# Reading a Nanobody Interface on the YdaS Antitoxin, One Substitution at a Time

Our target today is YdaS, the antitoxin of the YdaST toxin-antitoxin system, from Burkholderiaceae. The binder is a nanobody. Here are the two sequences.

Target, YdaS: MLRMNLIEQAIKHAGGVTAFTKALNELIERPVTYQAVKKWAAKGRLPRTEWTDETHYAAAIEQLTGGQVLRERLLQTGVASGISAPVEKEGA

Starting binder: QVQLQESGGGLVQAGGSLRLSCAASGSLFGANLPGWYRQAPGKEREFVAAILSDGSTIYADSVKGRFTISRDNAKNTVYLQMNSLKPEDTAVYYCAVLLKTYYGTGYWGQGTQVTVSS

In silico complex, binder last:
């Protein structure tokens, strides 16, 4: 049994990294890159903007996994200093 | 009130096919992410398929090549064509429309049972 972090679990529940990233970008206002998703998976956590309510990736992930990975669980991973999502584009 | 109505489930022998349908009110499928999920007894709900806004489709690895999601905009209906069914496909299948929002759980149907006998 592999010990996957919550991000890795979410990716698996959503059908893999490619499917996860494409589906996630349908549910969020500012698309994220494949690289950002890979960084999240490697770190086991979302960027600090999730805890400042500037981004809402955790909520989209909960929807995408059909409730298998909960927003509140993702936010309980804590914020580590450093890595955040790549710079988001303004507007559409 | 928005509701999703699944149909087309049933009992089928391994190797057989079924076509699931999910009807929704209005333009619910337009700017959202329609898809199918399933939950087998004693297991967690899992993603099966979705159709993206650009018309492309995504599938769980376990169903690629066997299942096809499609939509009929005139009927506000999304379909799941399931071919080469296996006993491990036995589950309750849920239609869902996920929302571009930072809260909520999206819209979910009641589910339709698919049972694949060996």
């Amino acid at each position: 049994m592999l010990r996957m972090n919550l991000i890795e679990q979410a990716i698996k529940h959503a059908g893999g990294v490619t499917a996860f990233t494409k589906a996630l970008n349908e549910l969020i206002e500012r698309p994220v890159t494949y690289q950002a998703v890979k960084k999240w998976a490697a770190k086991g956590r979302l960027p600090r903007t999730e805890w400042t309510d500037e981004t809402h990736y955790a909520a989209a992930i909960e929807q995408l996994t059909g409730g298998q990975v909960l927003r509140e669980r993702l936010l309980q991973t804590g914020v580590a200093s450093g890595i955040s999502a790549p710079v988001e584009k303004e507007g559409a | 009130q928005v509701q999703l109505q699944e149909s087309g489930g049933g009992l089928v022998q391994a190797g057989g096919s079924l076509r699931l349908s999910c009807a929704a009110s209005g333009s619910l499928f337009g700017a959202n992410l329609p898809g199918w999920y399933r939950q087998a007894p004693g297991k967690e709900r899992e993603f099966v398929a979705a159709i993206l806004s650009d018309g492309s489709t995504i599938y769980a690895d376990s169903v690629k090549g066997r299942f096809t999601i499609s939509r009929d905009n005139a009927k506000n209906t999304v379909y799941l064509q399931m071919n080469s069914l296996k006993p491990e496909d036995t589950a309750v299948y849920y239609c869902a429309v996920l929302l571009k929002t930072y809260y909520g759980t999206g819209y979910w149907g009641q589910g339709t049972q698919v049972t694949v006998s060996s």

Every structure and every outcome in this talk is computed; nothing has been measured at the bench.

The site is mostly helical. One stretch of the target runs from H13 to L27, with I28 and E29 in the loop just after it. A second patch holds D53, H56, Q63, L64 and G66. The surface mixes greasy spots (A19, A23, L27, L64) with charged ones (K22, E26, E29, D53).

In the starting model, the binder's L33 (CDR1) and L52 (CDR2) pack around K22, A23, E26 and L27. S53 (CDR2) hydrogen-bonds to E26, and I58 (CDR2) covers A19. In CDR3, L98 packs on L27, Q63 and L64, while Y102 rests on H56. Framework residues, among them E44 and F47, reach H13 and A14.

Each trial changes the running best, which begins as this design.

## Trial 1: L98F, Y102R, G104A

Three CDR3 substitutions arrive together. The predicted affinity of the L98F, Y102R, G104A variant, set against the running best, comes out ahead, so all three carry forward. F98 keeps L98's contacts with L27, Q63 and L64. R102 stays on H56 and gains a salt bridge with the target's D53. A104 packs on L27, A60 and Q63, where G104 made little contact. Opposite charges meeting at D53 probably help, but the trial cannot divide the credit.

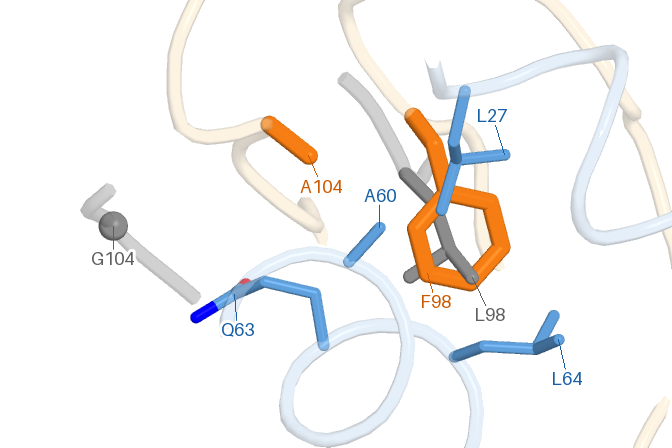
Close-up of L98F and G104A, with the old side chains gray, the new ones orange, and the target's L27, A60, Q63 and L64 blue. The close-ups each come from a single predicted structure, whose polar contacts are dashed; some don't hold up in repeat predictions, and the text doesn't count them.

## Trial 2: L33A, I58R

Against the target, the L33A, I58R variant is predicted to perform far worse than the running best, which stands. L33 (CDR1) packs on A23, E26 and L27; I58 (CDR2) packs on A19. With both replaced, the model finds no placement it trusts, so there are no new contacts to compare. A likely reason is the loss of greasy surface at both positions: alanine is small, and arginine is charged.

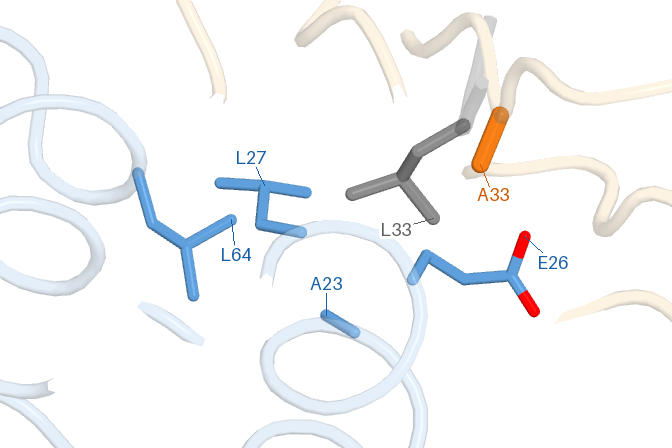
Close-up of L33A, laid onto the earlier design's pose, with the target's A23, E26, L27 and L64.

## Trial 3: F98Y, G106S

Predicted affinity for the F98Y, G106S variant goes down, and neither CDR3 substitution is kept. Yet the contacts look richer. Y98 holds L27, Q63 and L64 and adds a hydrogen bond to the backbone of L64. S106 keeps the backbone hydrogen bond to Q63 and adds a side-chain one. Perhaps burying extra polar groups costs more than these bonds return, but the contacts alone don't settle it.

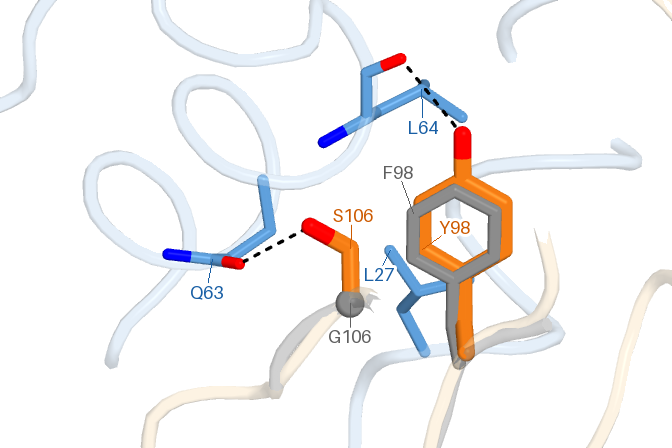
Close-up of F98Y and G106S, with the target's L27, Q63 and L64.

## Trial 4: P34S, T101S, T105E

Following P34S, T101S and T105E, this binder is expected to bind the target more weakly, so the running best is unchanged. P34 (CDR1) has no steady target contact before or after. In CDR3, T101 and T105 only graze the target; S101 does the same, and E105 loses even that. Elsewhere, N32 lets go of E26 and F47 loses its backbone pairing with H13, while Y37 picks up L64. The lost bonds fit the result, though which substitution causes them is unclear.

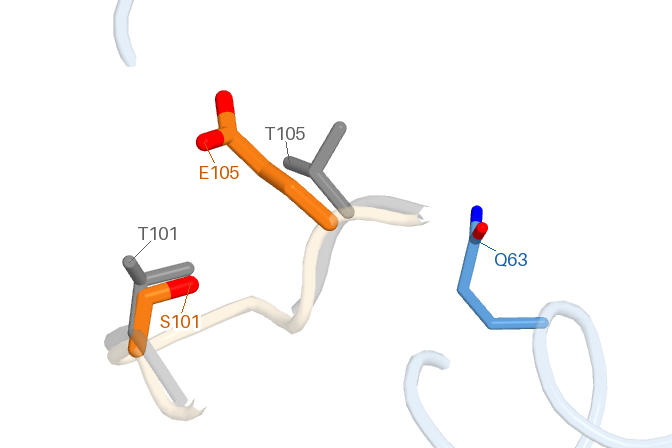
Close-up of T101S and T105E, with the target's Q63.

## Trial 5: S53P, G106N

The predicted affinity of the S53P, G106N variant, set against the running best, comes out far behind, and both substitutions are dropped. S53 (CDR2) hydrogen-bonds to E26 through both its backbone and its side chain. G106 (CDR3) makes a backbone hydrogen bond to Q63. The variant has no reliable modelled pose. Proline has no hydroxyl with which to replace serine's side-chain bond, which may contribute, but N106 arrives at the same time.

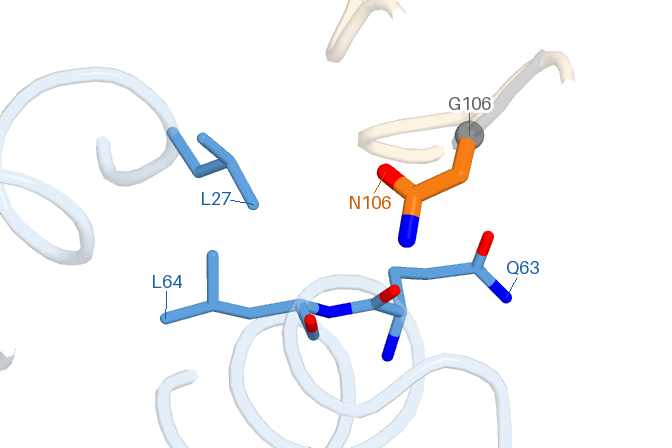
Close-up of G106N, laid onto the earlier design's pose, with the target's L27, Q63 and L64.

## Trial 6: A31I, L99R

Against the target, the A31I, L99R variant is predicted to perform better than the running best, and both substitutions carry forward. The contacts don't explain why. Position 31 (CDR1) has no steady target contact with either residue, and R99 (CDR3) gives up the slight touch L99 had on L27. Some neighbouring contacts even disappear: N32 packing on E26, K100 packing on I28, and a side-chain hydrogen bond from R102 to H56.

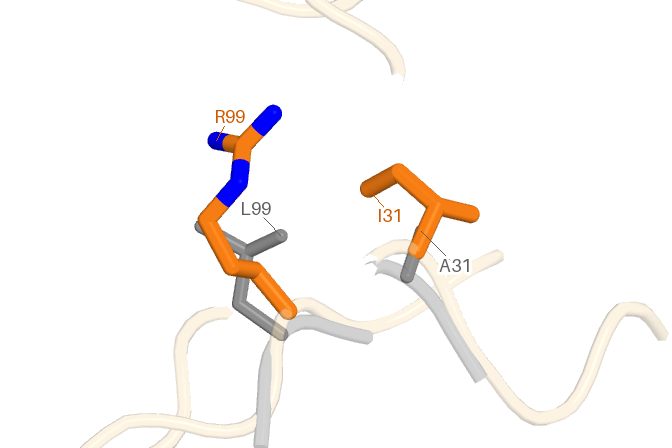
Close-up of L99R and A31I, with no target residue close enough to be drawn.

## Trial 7: T101G

Predicted affinity for the T101G variant goes up, and G101 joins the running best. This CDR3 substitution stands alone, so the gain belongs to it. T101 only brushes L27 and E29. G101 forms a backbone-to-backbone hydrogen bond with L27, and neighbouring K100 packs on I28 again. Glycine is small and flexible, which plausibly lets the loop's backbone come close enough to pair.

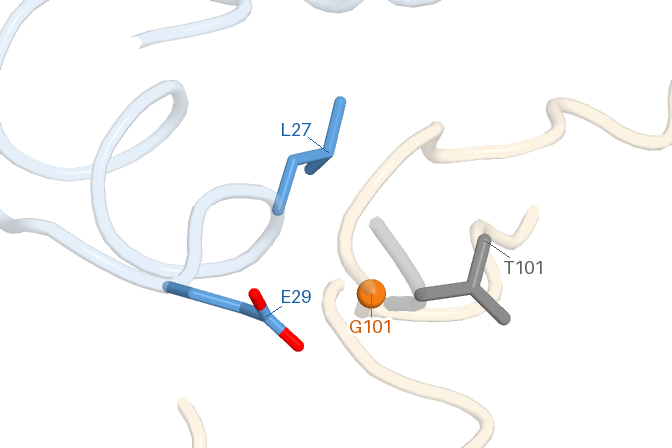
Close-up of T101G, with the target's L27 and E29.

## Trial 8: L52S

Following L52S, this binder is predicted to bind the target more weakly, and L52 stays. In CDR2, L52 packs on K22 and E26; S52 hardly reaches either. S56 gains a hydrogen bond to K22, but Y37 loses its packing on H13. The simplest inference is size and greasiness: serine is too small and polar to replace leucine's packing.

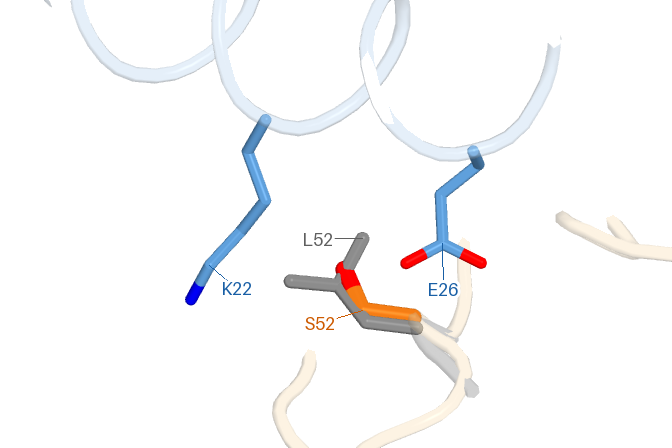
Close-up of L52S, with the target's K22 and E26.

## Trial 9: S56G, I58V, F98L

The predicted affinity of the S56G, I58V, F98L variant, set against the running best, comes out behind, so none is kept. In CDR2, position 56 has no steady contact either way, and V58 still packs on A19. In CDR3, L98 keeps L27 and Q63 but loses L64. R102 also drops its backbone bond to E29, although Y37 and E44 gain contacts. Losing the aromatic ring at 98 may matter; this trial can't isolate it.

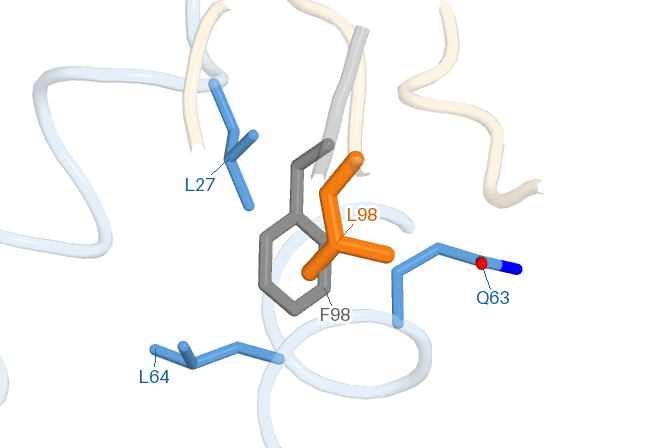
Close-up of F98L, with the target's L27, Q63 and L64.

## Trial 10: A104T

Against the target, the A104T variant is predicted to perform worse than the running best, so A104 remains. T104 (CDR3) actually gains: it hydrogen-bonds to the backbone of L27 and packs on A60 and Q63 as well as L27. But G101 loses its backbone pairing with L27, and K100 leaves I28. Threonine's extra bulk may disturb the neighbouring loop.

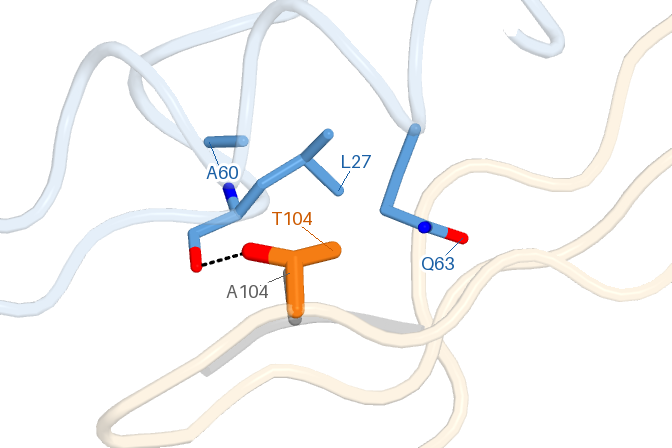
Close-up of A104T, with the target's L27, A60 and Q63.

## Trial 11: F29A, I58V, F98L

Predicted affinity for the F29A, I58V, F98L variant goes down, and the running best holds. F29 (CDR1) has no steady target contact, nor does A29. V58 packs on A19 and now K22; L98 keeps L27, Q63 and L64. The losses lie elsewhere: N32's bond to E26, Y37's packing on H13 and R45's backbone bond to Q68. Y37 and E44 gain contacts in return, so the contacts give no clean explanation.

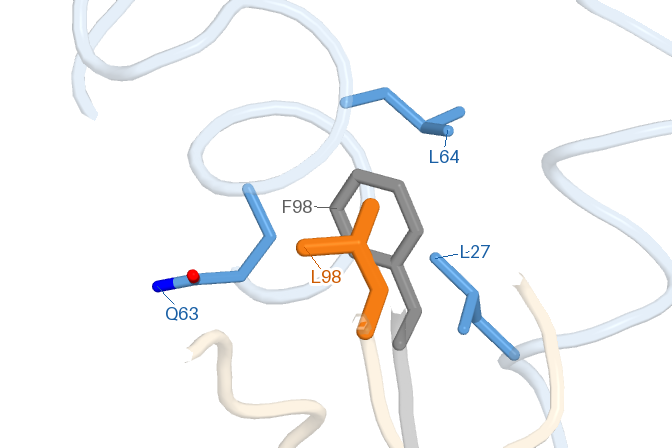
Close-up of F98L, with the target's L27, Q63 and L64.

## Trial 12: L52F, F98W

Following L52F and F98W, this binder is predicted to bind the target far more weakly, and both are rejected. F52 (CDR2) packs on K22 and A23 but leaves E26. W98 (CDR3) keeps all of F98's contacts and adds a hydrogen bond to the backbone of Q63. New bonds to K22 appear from D54 and S56, while F47 loses its backbone pairing with H13. Two larger rings may simply fit poorly.

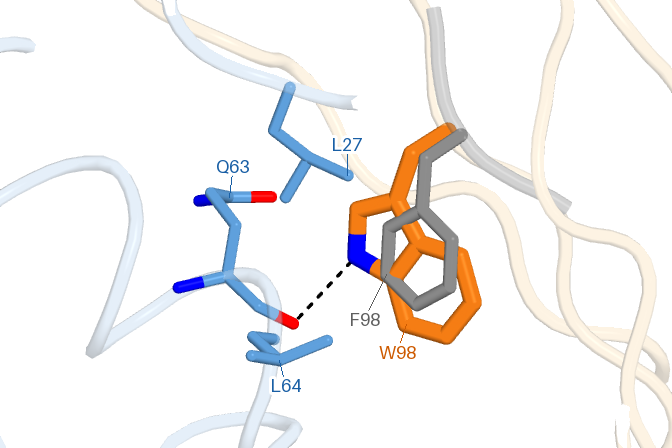
Close-up of F98W, with the target's L27, Q63 and L64.

## Trial 13: I58V

The predicted affinity of the I58V variant, set against the running best, comes out about even, and I58 is retained. Both side chains pack on A19 from CDR2. Valine is slightly smaller but just as greasy, which fits the result. It also suggests that the drops in trials 9 and 11 owe little to V58.

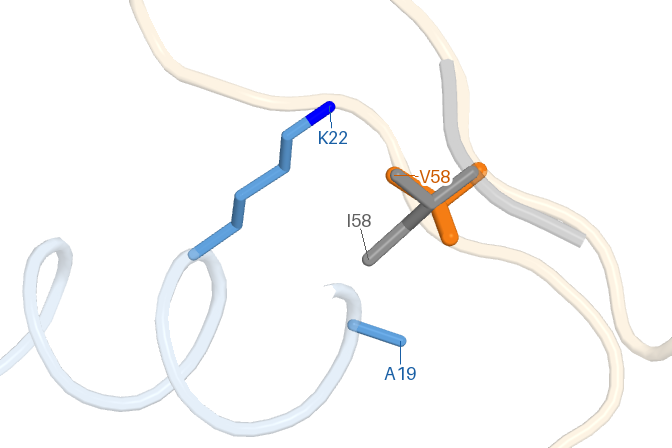
Close-up of I58V, with the target's A19 and K22.

## Trial 14: K100N, R102Y

Against the target, the K100N, R102Y variant is predicted to perform far worse than the running best, so K100 and R102 stay. Both sit in CDR3. N100 keeps L27 but leaves E26 and I28. Y102 still touches H56 and hydrogen-bonds to D53, but the salt bridge is gone, as is the backbone bond to E29. G101 also loses its pairing with L27. Removing two positive charges near acidic E26, E29 and D53 is a plausible cause.

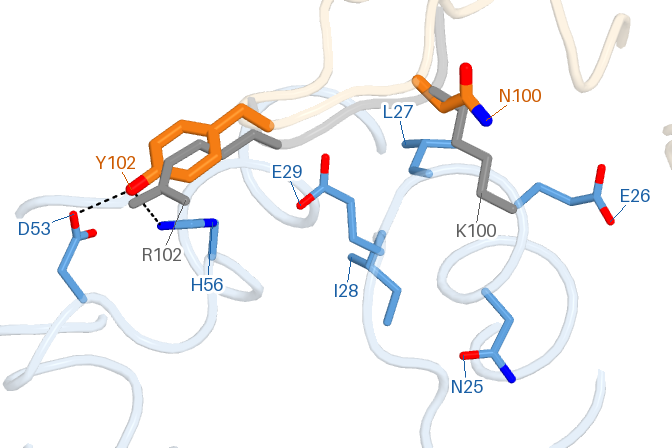
Close-up of R102Y and K100N, with the target's N25, E26, L27, I28, E29, D53 and H56.

## Trial 15: Y103L, A104V, G106R

Predicted affinity for the Y103L, A104V, G106R variant goes down sharply, and the running best is untouched. All three are in CDR3. Y103 hydrogen-bonds to D53 and H56; L103 has no steady contact. V104 reaches A60 and Q63 as well as L27, and R106 adds bonds and packing around Q63 and G66. Framework contacts with H13 and Q68 fall away. Leucine cannot replace tyrosine's hydrogen bonds, though the other two substitutions may share the blame.

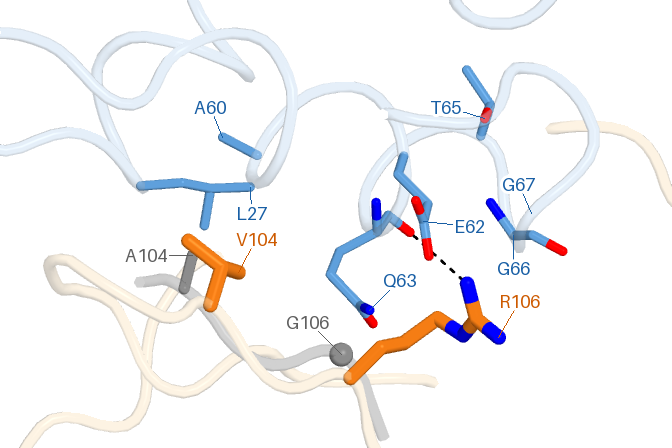
Close-up of A104V and G106R, with the target's L27, A60, E62, Q63, T65, G66 and G67.

## Trial 16: L33F, K100L, R102L

Following L33F, K100L and R102L, this binder is expected to bind the target far more weakly, so none carries forward. F33 (CDR1) keeps L33's contacts with A23, E26 and L27. In CDR3, L100 holds only L27, and L102 keeps H56 but loses D53 and E29. As in trial 14, G101's pairing with L27 disappears. Lost positive charge is again the likely theme, although F33 can't be cleared.

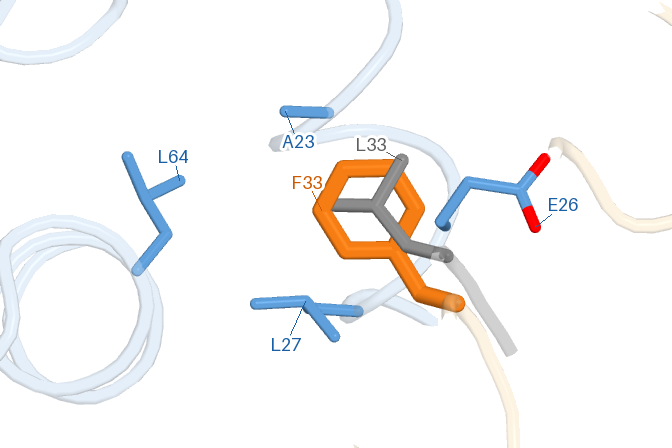
Close-up of L33F, with the target's A23, E26, L27 and L64.

## Trial 17: L52D, S53K, F98A

The predicted affinity of the L52D, S53K, F98A variant, set against the running best, comes out far behind, and all three are discarded. The running best uses L52 on K22 and E26, S53 on E26, and F98 on L27, Q63 and L64. The variant yields no dependable pose. Two greasy anchors vanish at once, which probably hurts, but the shares can't be separated.

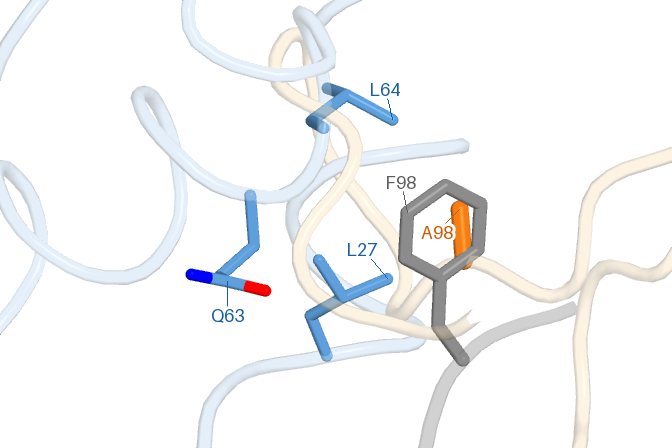
Close-up of F98A, laid onto the earlier design's pose, with the target's L27, Q63 and L64.

## Trial 18: L52R, Y103R

Against the target, the L52R, Y103R variant is predicted to perform far worse than the running best, which remains in place. L52 (CDR2) packs on K22 and E26; Y103 (CDR3) bonds to D53 and H56. Again the model settles on no trustworthy pose. At 52, arginine brings positive charge beside K22, a possible penalty, despite E26 being nearby.

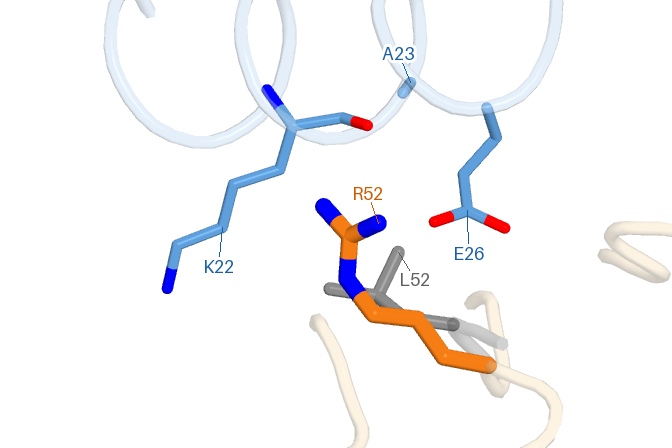
Close-up of L52R, laid onto the earlier design's pose, with the target's K22, A23 and E26.

## Trial 19: F98M

Predicted affinity for the F98M variant goes down, and F98 stays. This CDR3 substitution is tested alone. M98 packs on L27 and Q63 but loses L64; K100 also leaves I28, and backbone bonds from R45 and R102 disappear. Methionine is greasy but not aromatic, so the ring itself may be worth something here.

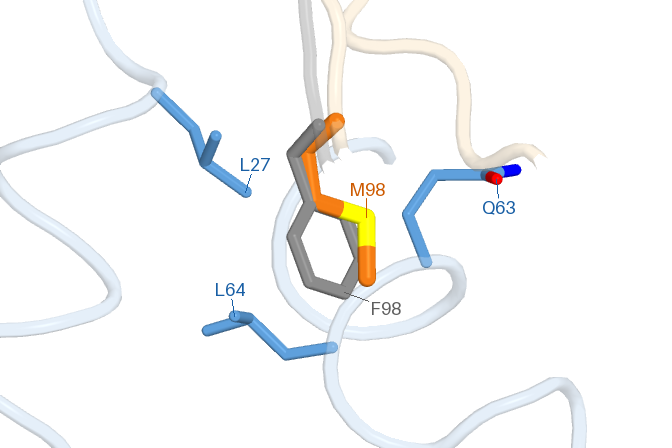
Close-up of F98M, with the target's L27, Q63 and L64.

## The overall best

The overall best is the design from trial 7, carrying A31I, L98F, L99R, T101G, Y102R and G104A. It is predicted to bind far more strongly than the starting design.

Overall best binder: QVQLQESGGGLVQAGGSLRLSCAASGSLFGINLPGWYRQAPGKEREFVAAILSDGSTIYADSVKGRFTISRDNAKNTVYLQMNSLKPEDTAVYYCAVFRKGRYATGYWGQGTQVTVSS

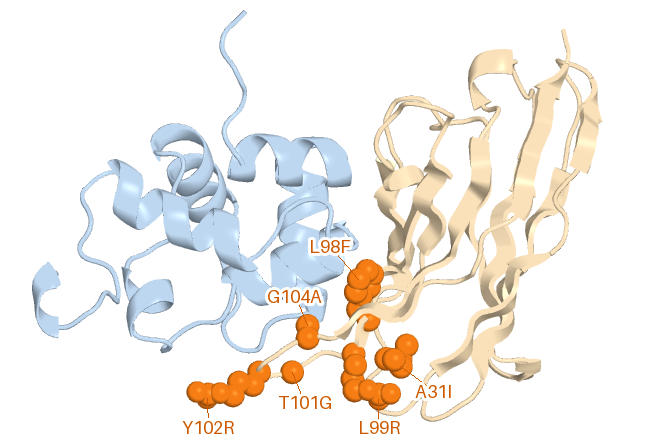
The whole final complex, with the target pale blue, the binder pale orange, and the side chains that differ from the start shown as orange spheres.

## What this target wants from a binder

The predictions favor a greasy core around L27. At 98, phenylalanine is preferred: methionine alone is worse, and tyrosine, tryptophan, leucine and alanine all sit in weaker combinations. At 52, leucine suits K22 and E26; serine alone is worse, and the charged or aromatic replacements fail in company. L33 is best left alone, though its changes were never isolated. At 58, isoleucine and valine are interchangeable.

Around that core, the predictions favor polar partners: S53 for E26, Y103 for D53 and H56, and positive charge at 100 and 102 facing E26, E29 and D53. Support for these comes only from combined substitutions.

The CDR3 backbone wants room. Glycine at 101 is a clear predicted gain, alanine at 104 beats threonine, and every replacement of G106 appears in a losing combination. I31 and R99 help as a pair, for reasons the contacts don't show.

What to avoid, then, is trading greasy anchors for small or charged residues, stripping positive charge near the acidic patch, and adding bulk to the tight CDR3 turns. And don't just count bonds: several variants gain hydrogen bonds and are still predicted to bind more weakly.